Side-chain requirements of a nanobody against a DUF3892 domain

The target, a DUF3892 domain-containing protein from Ignavibacteriota, presents a chemically mixed site, with aromatic and threonine side chains on its strands beside a helix bearing acidic residues. A binder must cover the rings without burying polar groups that lack partners.

Target sequence: MFKVENNLQAGFKMSKWADFLISAIRYENELFKNSIAYLKVHPDLGTEIGAGYTWTKEEVINAMYDGKTFYTIIKEKTGEWKKGSIVALITRNGKSIITDSNSTDFDYFVNLREL

Starting nanobody: DVQLQESGGGSVQAGGSLTLSCTASGLIYSEYVMGWYRQAPGKERELIATIRDESFIIYKDSVQGRFIITRDNTGDNTKSTVTLQMNRLKPEDTAVYYCNTRHVYEPEETWGQGTRVTVSS

Computed backbone of the complex, before any changes:
Amino acid sequence: MFKVENNLQAGFKMSKWADFLISAIRYENELFKNSIAYLKVHPDLGTEIGAGYTWTKEEVINAMYDGKTFYTIIKEKTGEWKKGSIVALITRNGKSIITDSNSTDFDYFVNLREL
Amino acid sequence: DVQLQESGGGSVQAGGSLTLSCTASGLIYSEYVMGWYRQAPGKERELIATIRDESFIIYKDSVQGRFIITRDNTGDNTKSTVTLQMNRLKPEDTAVYYCNTRHVYEPEETWGQGTRVTVSS
Repeated sequence: MFKVENNLQAGFKMSKWADFLISAIRYENELFKNSIAYLKVHPDLGTEIGAGYTWTKEEVINAMYDGKTFYTIIKEKTGEWKKGSIVALITRNGKSIITDSNSTDFDYFVNLREL
Repeated sequence: DVQLQESGGGSVQAGGSLTLSCTASGLIYSEYVMGWYRQAPGKERELIATIRDESFIIYKDSVQGRFIITRDNTGDNTKSTVTLQMNRLKPEDTAVYYCNTRHVYEPEETWGQGTRVTVSS
């Protein structure tokens, strides 16, 4: 039996889920939540989740253009991270949005914490 | 307080090269991402490249392969210099380029005053 203690608040997991993992977001306008300003992003190290850094929406979009994949992760009450959903990039009329749901018109993430 | 000193810029014909430099002081370099954004007249400011270290480098898709960002943090944990080598420049690269620092944990950013790059046909 192998247990790995999470010393950086990263999680233990059985396999790699993506290149990067998103744990939290901040909208540009907290009253009209339609555009992401910042995201907390962690490298997916396989069995571990790396330290989270603040990324801009543009950094995420450009990493996705470079072929990197993103999943969301949800912190459970136990303190452990649970695998969320794959993040999609949608471009319409020259505008790009990112979402972990079926949104097509604005940035939208389900159940992520405020950054 | 983080202070930024930008240099470089100027005019060049299409196909040419330019190098931008930005030195940040008053920071602990491992806590900040540095980079370059640009803004053309009548357009929104857009990311060009950001870097923290060799494991964190992001480029705008349209400049990848043409622009190279590097960062020198040698010997001084309160100073950092970022350099943007811009090759095979195109007229659409014409803009004011801004140096930027962003804290890795907090929503804190500092912007330079900007340096103009003009690429003629």

Residues are numbered sequentially along each chain, not by an antibody scheme. All structures and effects come from comparing predicted interfaces, and none is measured. Each candidate carries nanobody mutations made on the current lead, initially the starting design.

The first candidate combines Val33→Asp in CDR1 with Arg102→Lys in CDR3. Val33 grazes the target's Glu59, while Arg102 forms a salt bridge with that glutamate, hydrogen-bonds to the Thr54 backbone and lies against Tyr38 and Thr56. It is a far poorer predicted binder, with no reliable placement on the target. Aspartate may repel Glu59, and lysine may be unable to bridge groups as the broad guanidinium does.

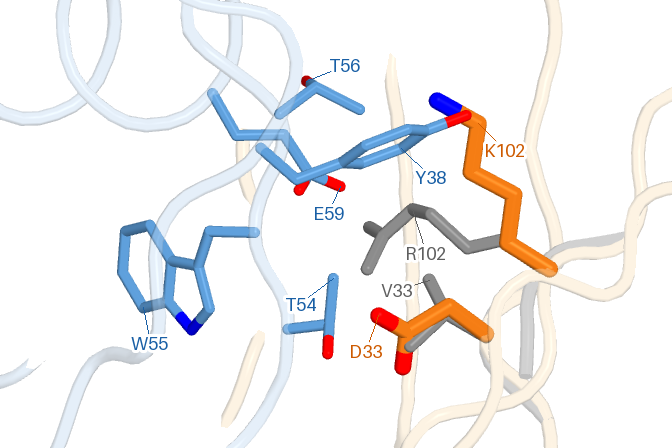
Val33→Asp and Arg102→Lys overlaid on the earlier pose near target Thr54 and Glu59, with old side chains gray, new ones orange and target residues blue. Here and below, any dashes link polar atoms that lie close in one sampled model; only those that persist from model to model count as bonds in the text.

Arg102→Tyr replaces the same salt-bridging residue, alongside Pro107→Val, where proline rests on the target's Arg26 and Tyr38. The pair is expected to hurt greatly, and the binding mode becomes uncertain. Losing the positive charge next to Glu59 is a plausible cause.

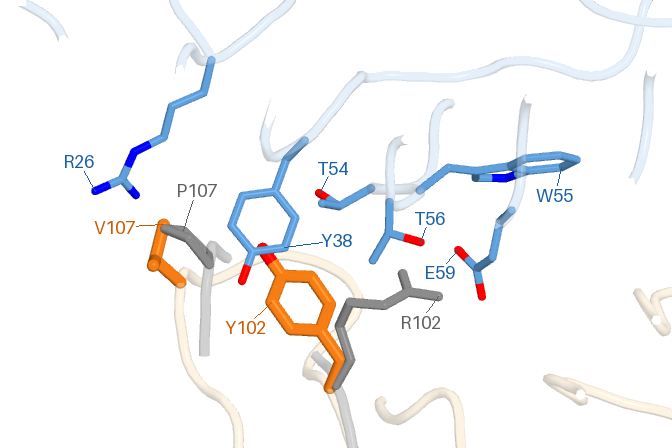
Arg102→Tyr and Pro107→Val overlaid on the earlier pose, with target Arg26, Tyr38 and Glu59.

Phe56→Tyr alters a CDR2 ring that meets the target's Tyr53 and Trp55, and Glu109→Met alters a CDR3 residue hydrogen-bonded to Tyr38. Predicted binding is much poorer, with no dependable pose. Methionine cannot reproduce that hydrogen bond, although the added hydroxyl could also contribute.

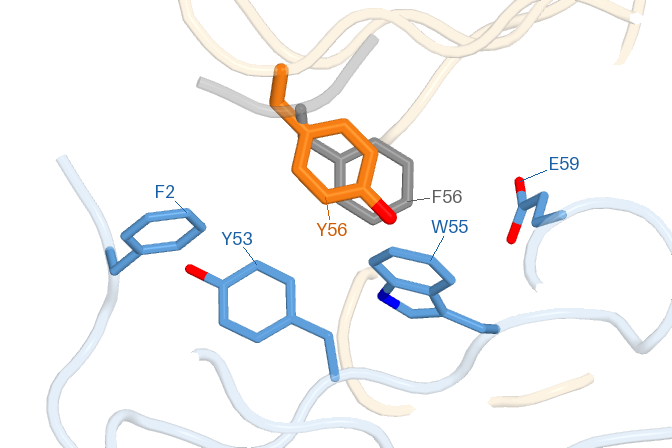
Phe56→Tyr beside target Tyr53 and Trp55.

Phe56→Trp changes only the ring lying against the target's Tyr53 and Trp55. This is a better predicted binder and becomes the current lead. The indole touches Trp55 but not Tyr53, so the gain may reflect a broader aromatic surface offered to the target tryptophan.

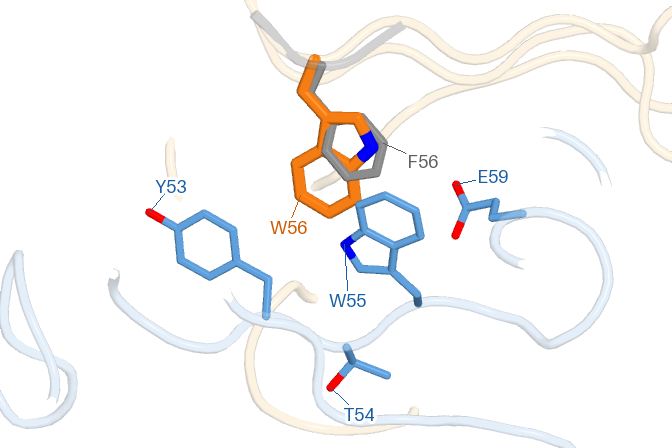
Phe56→Trp beside target Tyr53 and Trp55.

Ile58→Glu in CDR2 accompanies Pro107→Phe. The isoleucine sits on the target's Trp55 and Glu59, and the proline on Tyr38. Together they are expected to hurt severely, and no convincing complex emerges. A carboxylate probably suits neither the indole nor the neighbouring acid, and phenylalanine may crowd Tyr38.

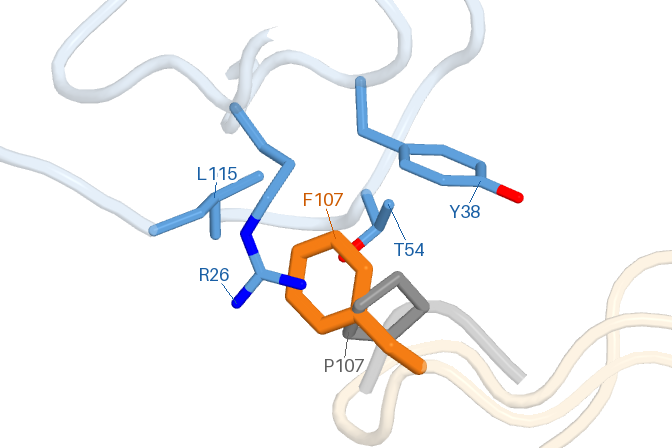
Pro107→Phe overlaid on the earlier pose, with target Arg26 and Tyr38.

Trp56→Phe restores the original ring against the target's Trp55, while Tyr105→Phe changes a CDR3 residue that contacts Tyr53 and hydrogen-bonds through its backbone to Thr54. The result is a poorer predicted binder. Phe56 touches Trp55 and Glu59, and Phe105 touches Val4 and Tyr53 but lacks the backbone bond. Giving up the favoured tryptophan could alone explain the decline.

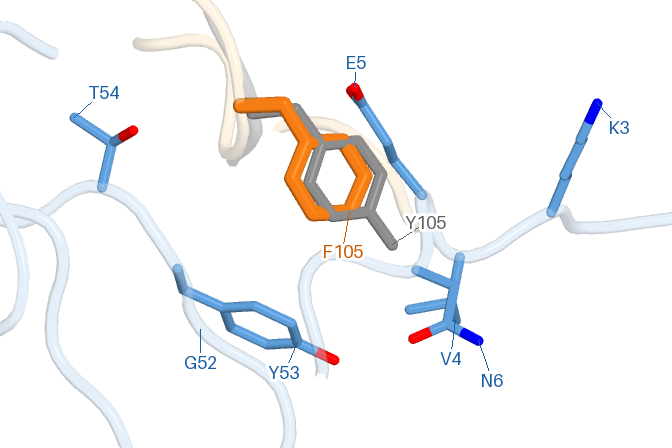
Tyr105→Phe among target Val4, Tyr53 and Thr54.

In another candidate, Thr50→Ser joins Pro107→Val. The CDR2 threonine hydrogen-bonds to the target's Glu59, and the proline leans on Tyr38. The combination is expected to help, and both mutations enter the current lead. Serine keeps the hydrogen bond and valine still meets Tyr38, so the contacts do not explain the gain. Valine's acceptability here does point to Arg102→Tyr as the likelier problem in their earlier pairing.

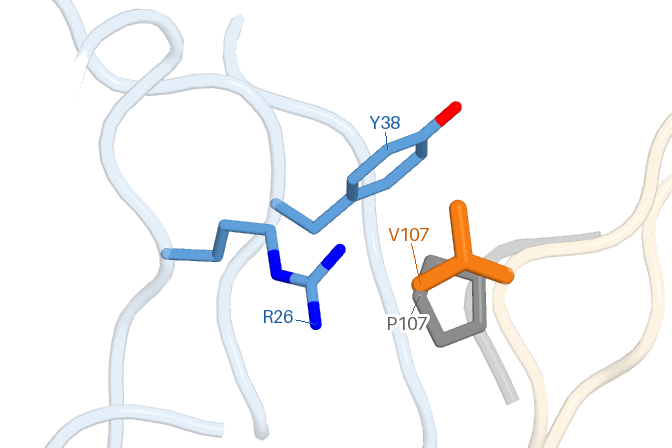
Pro107→Val beside target Arg26 and Tyr38.

Ile58→Leu moves a branch point in a side chain now touching the target's Trp55, Glu59 and Asn62. It yields a far poorer predicted binder. Leucine retains Trp55 and Glu59 but meets Ala63 instead of Asn62, and the nanobody's Asp61 loses its backbone hydrogen bond to Asn62. Shape apparently matters here beyond hydrophobicity, perhaps because isoleucine seats the neighbouring chain against the helix.

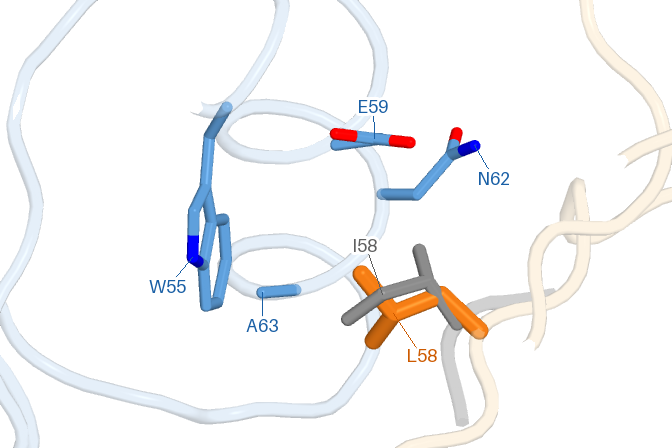
Ile58→Leu among target Trp55, Glu59, Asn62 and Ala63.

Arg52→Leu is tested with Glu109→Tyr. The CDR2 arginine lies along the target's Tyr53 and hydrogen-bonds to it, whereas the glutamate only brushes Tyr38 in this lead. Modelled binding is much poorer, and the nanobody's position is unresolved. Leucine gives up a polar partner for Tyr53, and tyrosine adds bulk near Tyr38; either could be responsible.

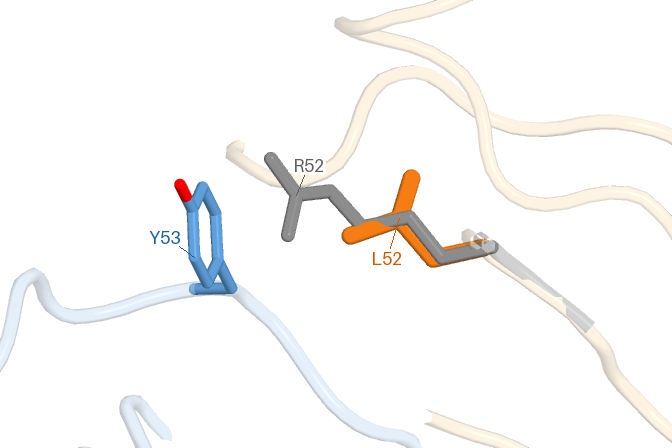
Arg52→Leu overlaid on the earlier pose, with target Tyr53.

Ser50→Pro and Tyr59→Arg change the nanobody hydroxyl bonded to the target's Glu59 and a ring that skims Asn62. They are expected to hurt badly, leaving no trustworthy pose. Proline cannot donate the hydrogen bond and may distort the local backbone, though the arginine's share is unknown.

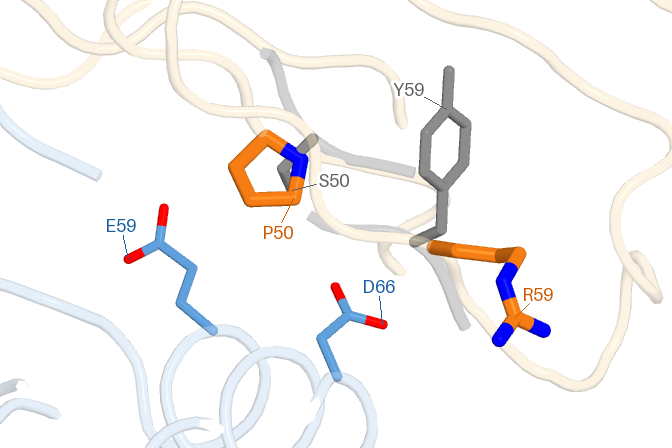
Ser50→Pro and Tyr59→Arg near target Glu59 and Asp66.

Ile58→Gln is paired with Val107→Ala, at positions contacting the target's Trp55, Glu59 and Asn62, and its Tyr38, respectively. This candidate is a much poorer predicted binder, without a settled binding mode. Like glutamate and leucine, glutamine lacks the β-branch that position 58 seems to need, and alanine offers Tyr38 less surface.

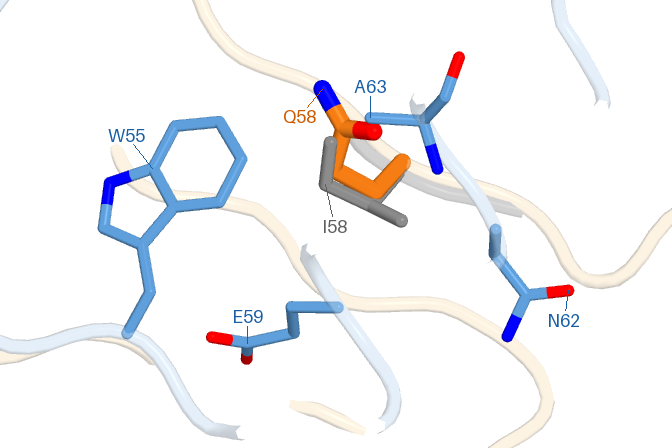
Ile58→Gln overlaid on the earlier pose, with target Trp55, Glu59 and Asn62.

Ser50→Gly removes the side chain bonded to the target's Glu59, and His103→Lys replaces a CDR3 residue at the fringe of Thr54. A large loss of binding is predicted, and the complex cannot be placed with confidence. As with proline, the missing hydroxyl is a reasonable suspect, but the lysine is not tested separately.

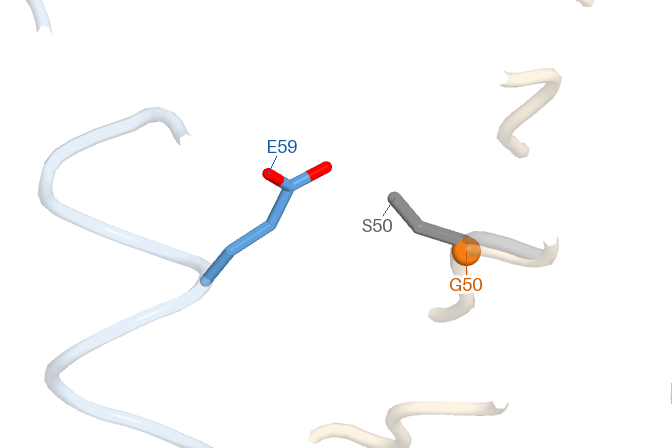
Ser50→Gly overlaid on the earlier pose, with target Glu59.

Val104→Ala comes with Val107→Pro. Val104 touches the target's Tyr53 and pairs backbone to backbone with Thr54, while Val107 rests on Tyr38. This better predicted binder takes over as the current lead. Alanine preserves the Tyr53 contact and main-chain pairing, and proline meets Tyr38. The nanobody's Arg102 gains packing with Thr54, as does Glu109 with Tyr38. A smaller side chain and a stiffer loop may together let CDR3 settle closer.

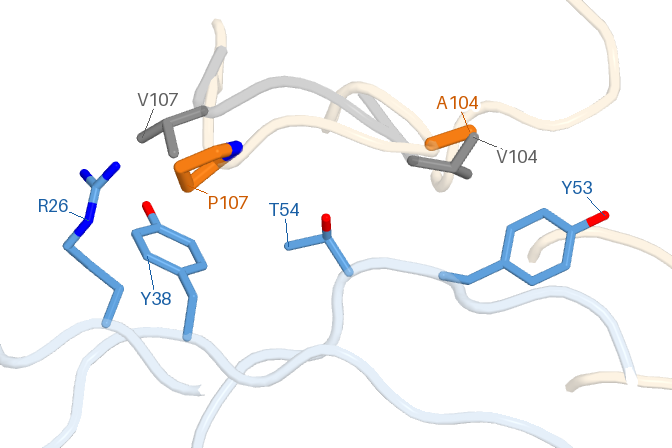
Val104→Ala and Val107→Pro near target Tyr38, Tyr53 and Thr54.

Glu31→Leu changes a CDR1 residue lying against the target's Tyr53, and Arg102→His changes the residue that spans Tyr38, Thr54, Trp55, Thr56 and Glu59. The outcome is a far poorer predicted binder whose pose is doubtful. Histidine is short and mostly neutral, and probably, like lysine and tyrosine, cannot engage Glu59 and the Thr54 backbone at once. The leucine's effect remains unclear.

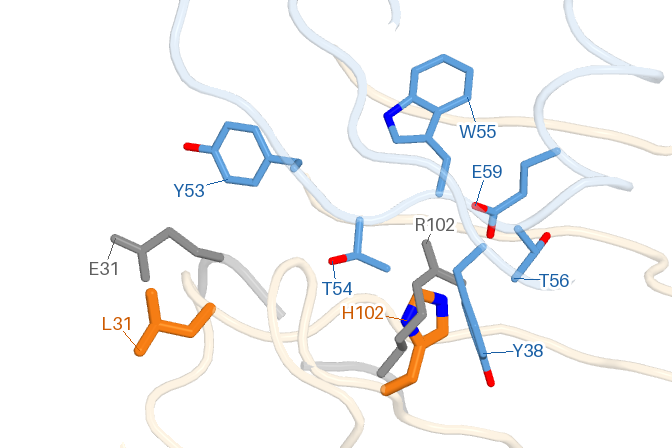
Glu31→Leu and Arg102→His overlaid on the earlier pose, with target Tyr53, Thr54 and Glu59.

Tyr59→Ile, at the edge of the target's Asn62, is combined with Ala104→Val, where alanine meets Tyr53 and the Thr54 backbone. The mutations are expected to hurt. Ile59 remains peripheral, Val104 adds backbone hydrogen bonding to Thr54, and the nanobody's Arg52 gains a hydrogen bond to Tyr53. These contacts do not account for the loss, although it fits a preference for alanine at 104.

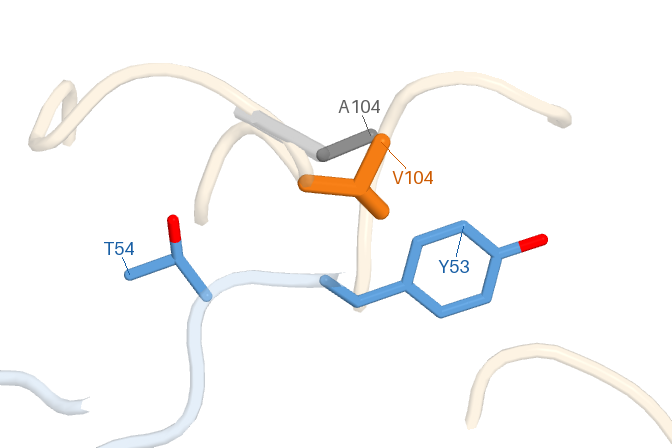
Ala104→Val beside target Tyr53 and Thr54.

Arg102→Lys returns with Tyr105→Ser. The arginine links the target's Glu59 to its Thr54 backbone, and the tyrosine covers Tyr53 while its backbone bonds to Thr54. Predicted binding falls sharply, with no credible arrangement of the chains. Lysine keeps the charge but not the guanidinium geometry, and serine would leave Tyr53 less covered.

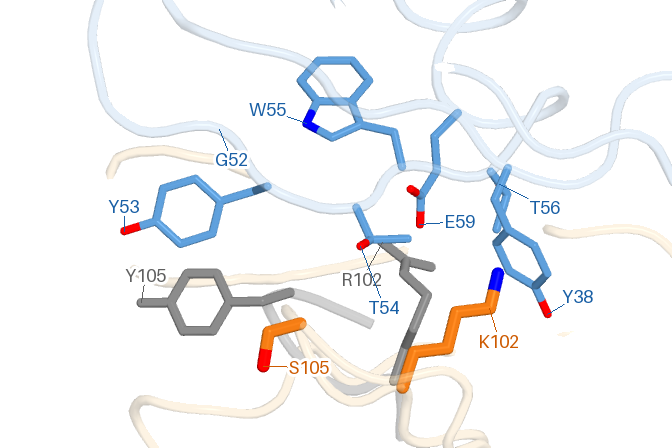
Arg102→Lys and Tyr105→Ser overlaid on the earlier pose, with target Tyr53, Thr54 and Glu59.

The best design overall carries Thr50→Ser, Phe56→Trp and Val104→Ala, with proline restored at 107. It is a far better predicted binder than the start, and its interface is modelled with confidence.

Final nanobody: DVQLQESGGGSVQAGGSLTLSCTASGLIYSEYVMGWYRQAPGKERELIASIRDESWIIYKDSVQGRFIITRDNTGDNTKSTVTLQMNRLKPEDTAVYYCNTRHAYEPEETWGQGTRVTVSS

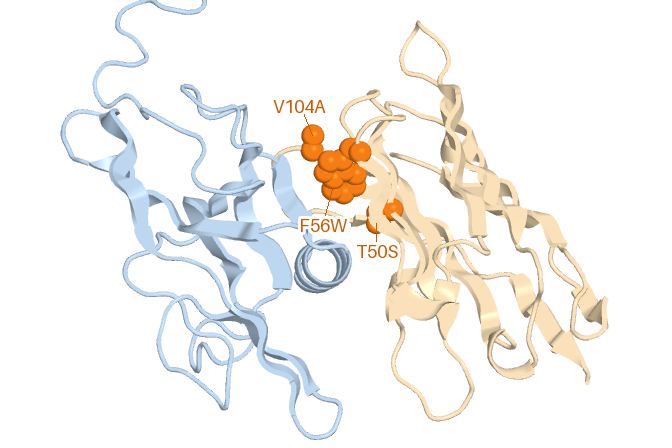
The final complex, with the target pale blue, the nanobody pale orange and side chains differing from the start as orange spheres.

The predictions favour meeting the target's Glu59 with arginine at nanobody position 102 and a small hydroxyl at 50. Its Trp55 is best served by tryptophan at 56 and isoleucine at 58, the only preferences isolated by single mutations. Along the target's Tyr53 and Thr54, the favoured arrangement is alanine at 104 pairing through its backbone, with Tyr105, Arg52 and Glu31 around the target ring. Its Tyr38 suits a compact proline or valine at 107, with glutamate at 109. The framework residues Leu47 and Asp61 add backbone hydrogen bonds to the target's Glu58 and Asn62. The predictions argue against replacing Ile58, even with leucine, and, on the weaker evidence of paired mutations, against substituting Arg102, removing the hydroxyl at 50 or placing acidic side chains near the target's Glu59.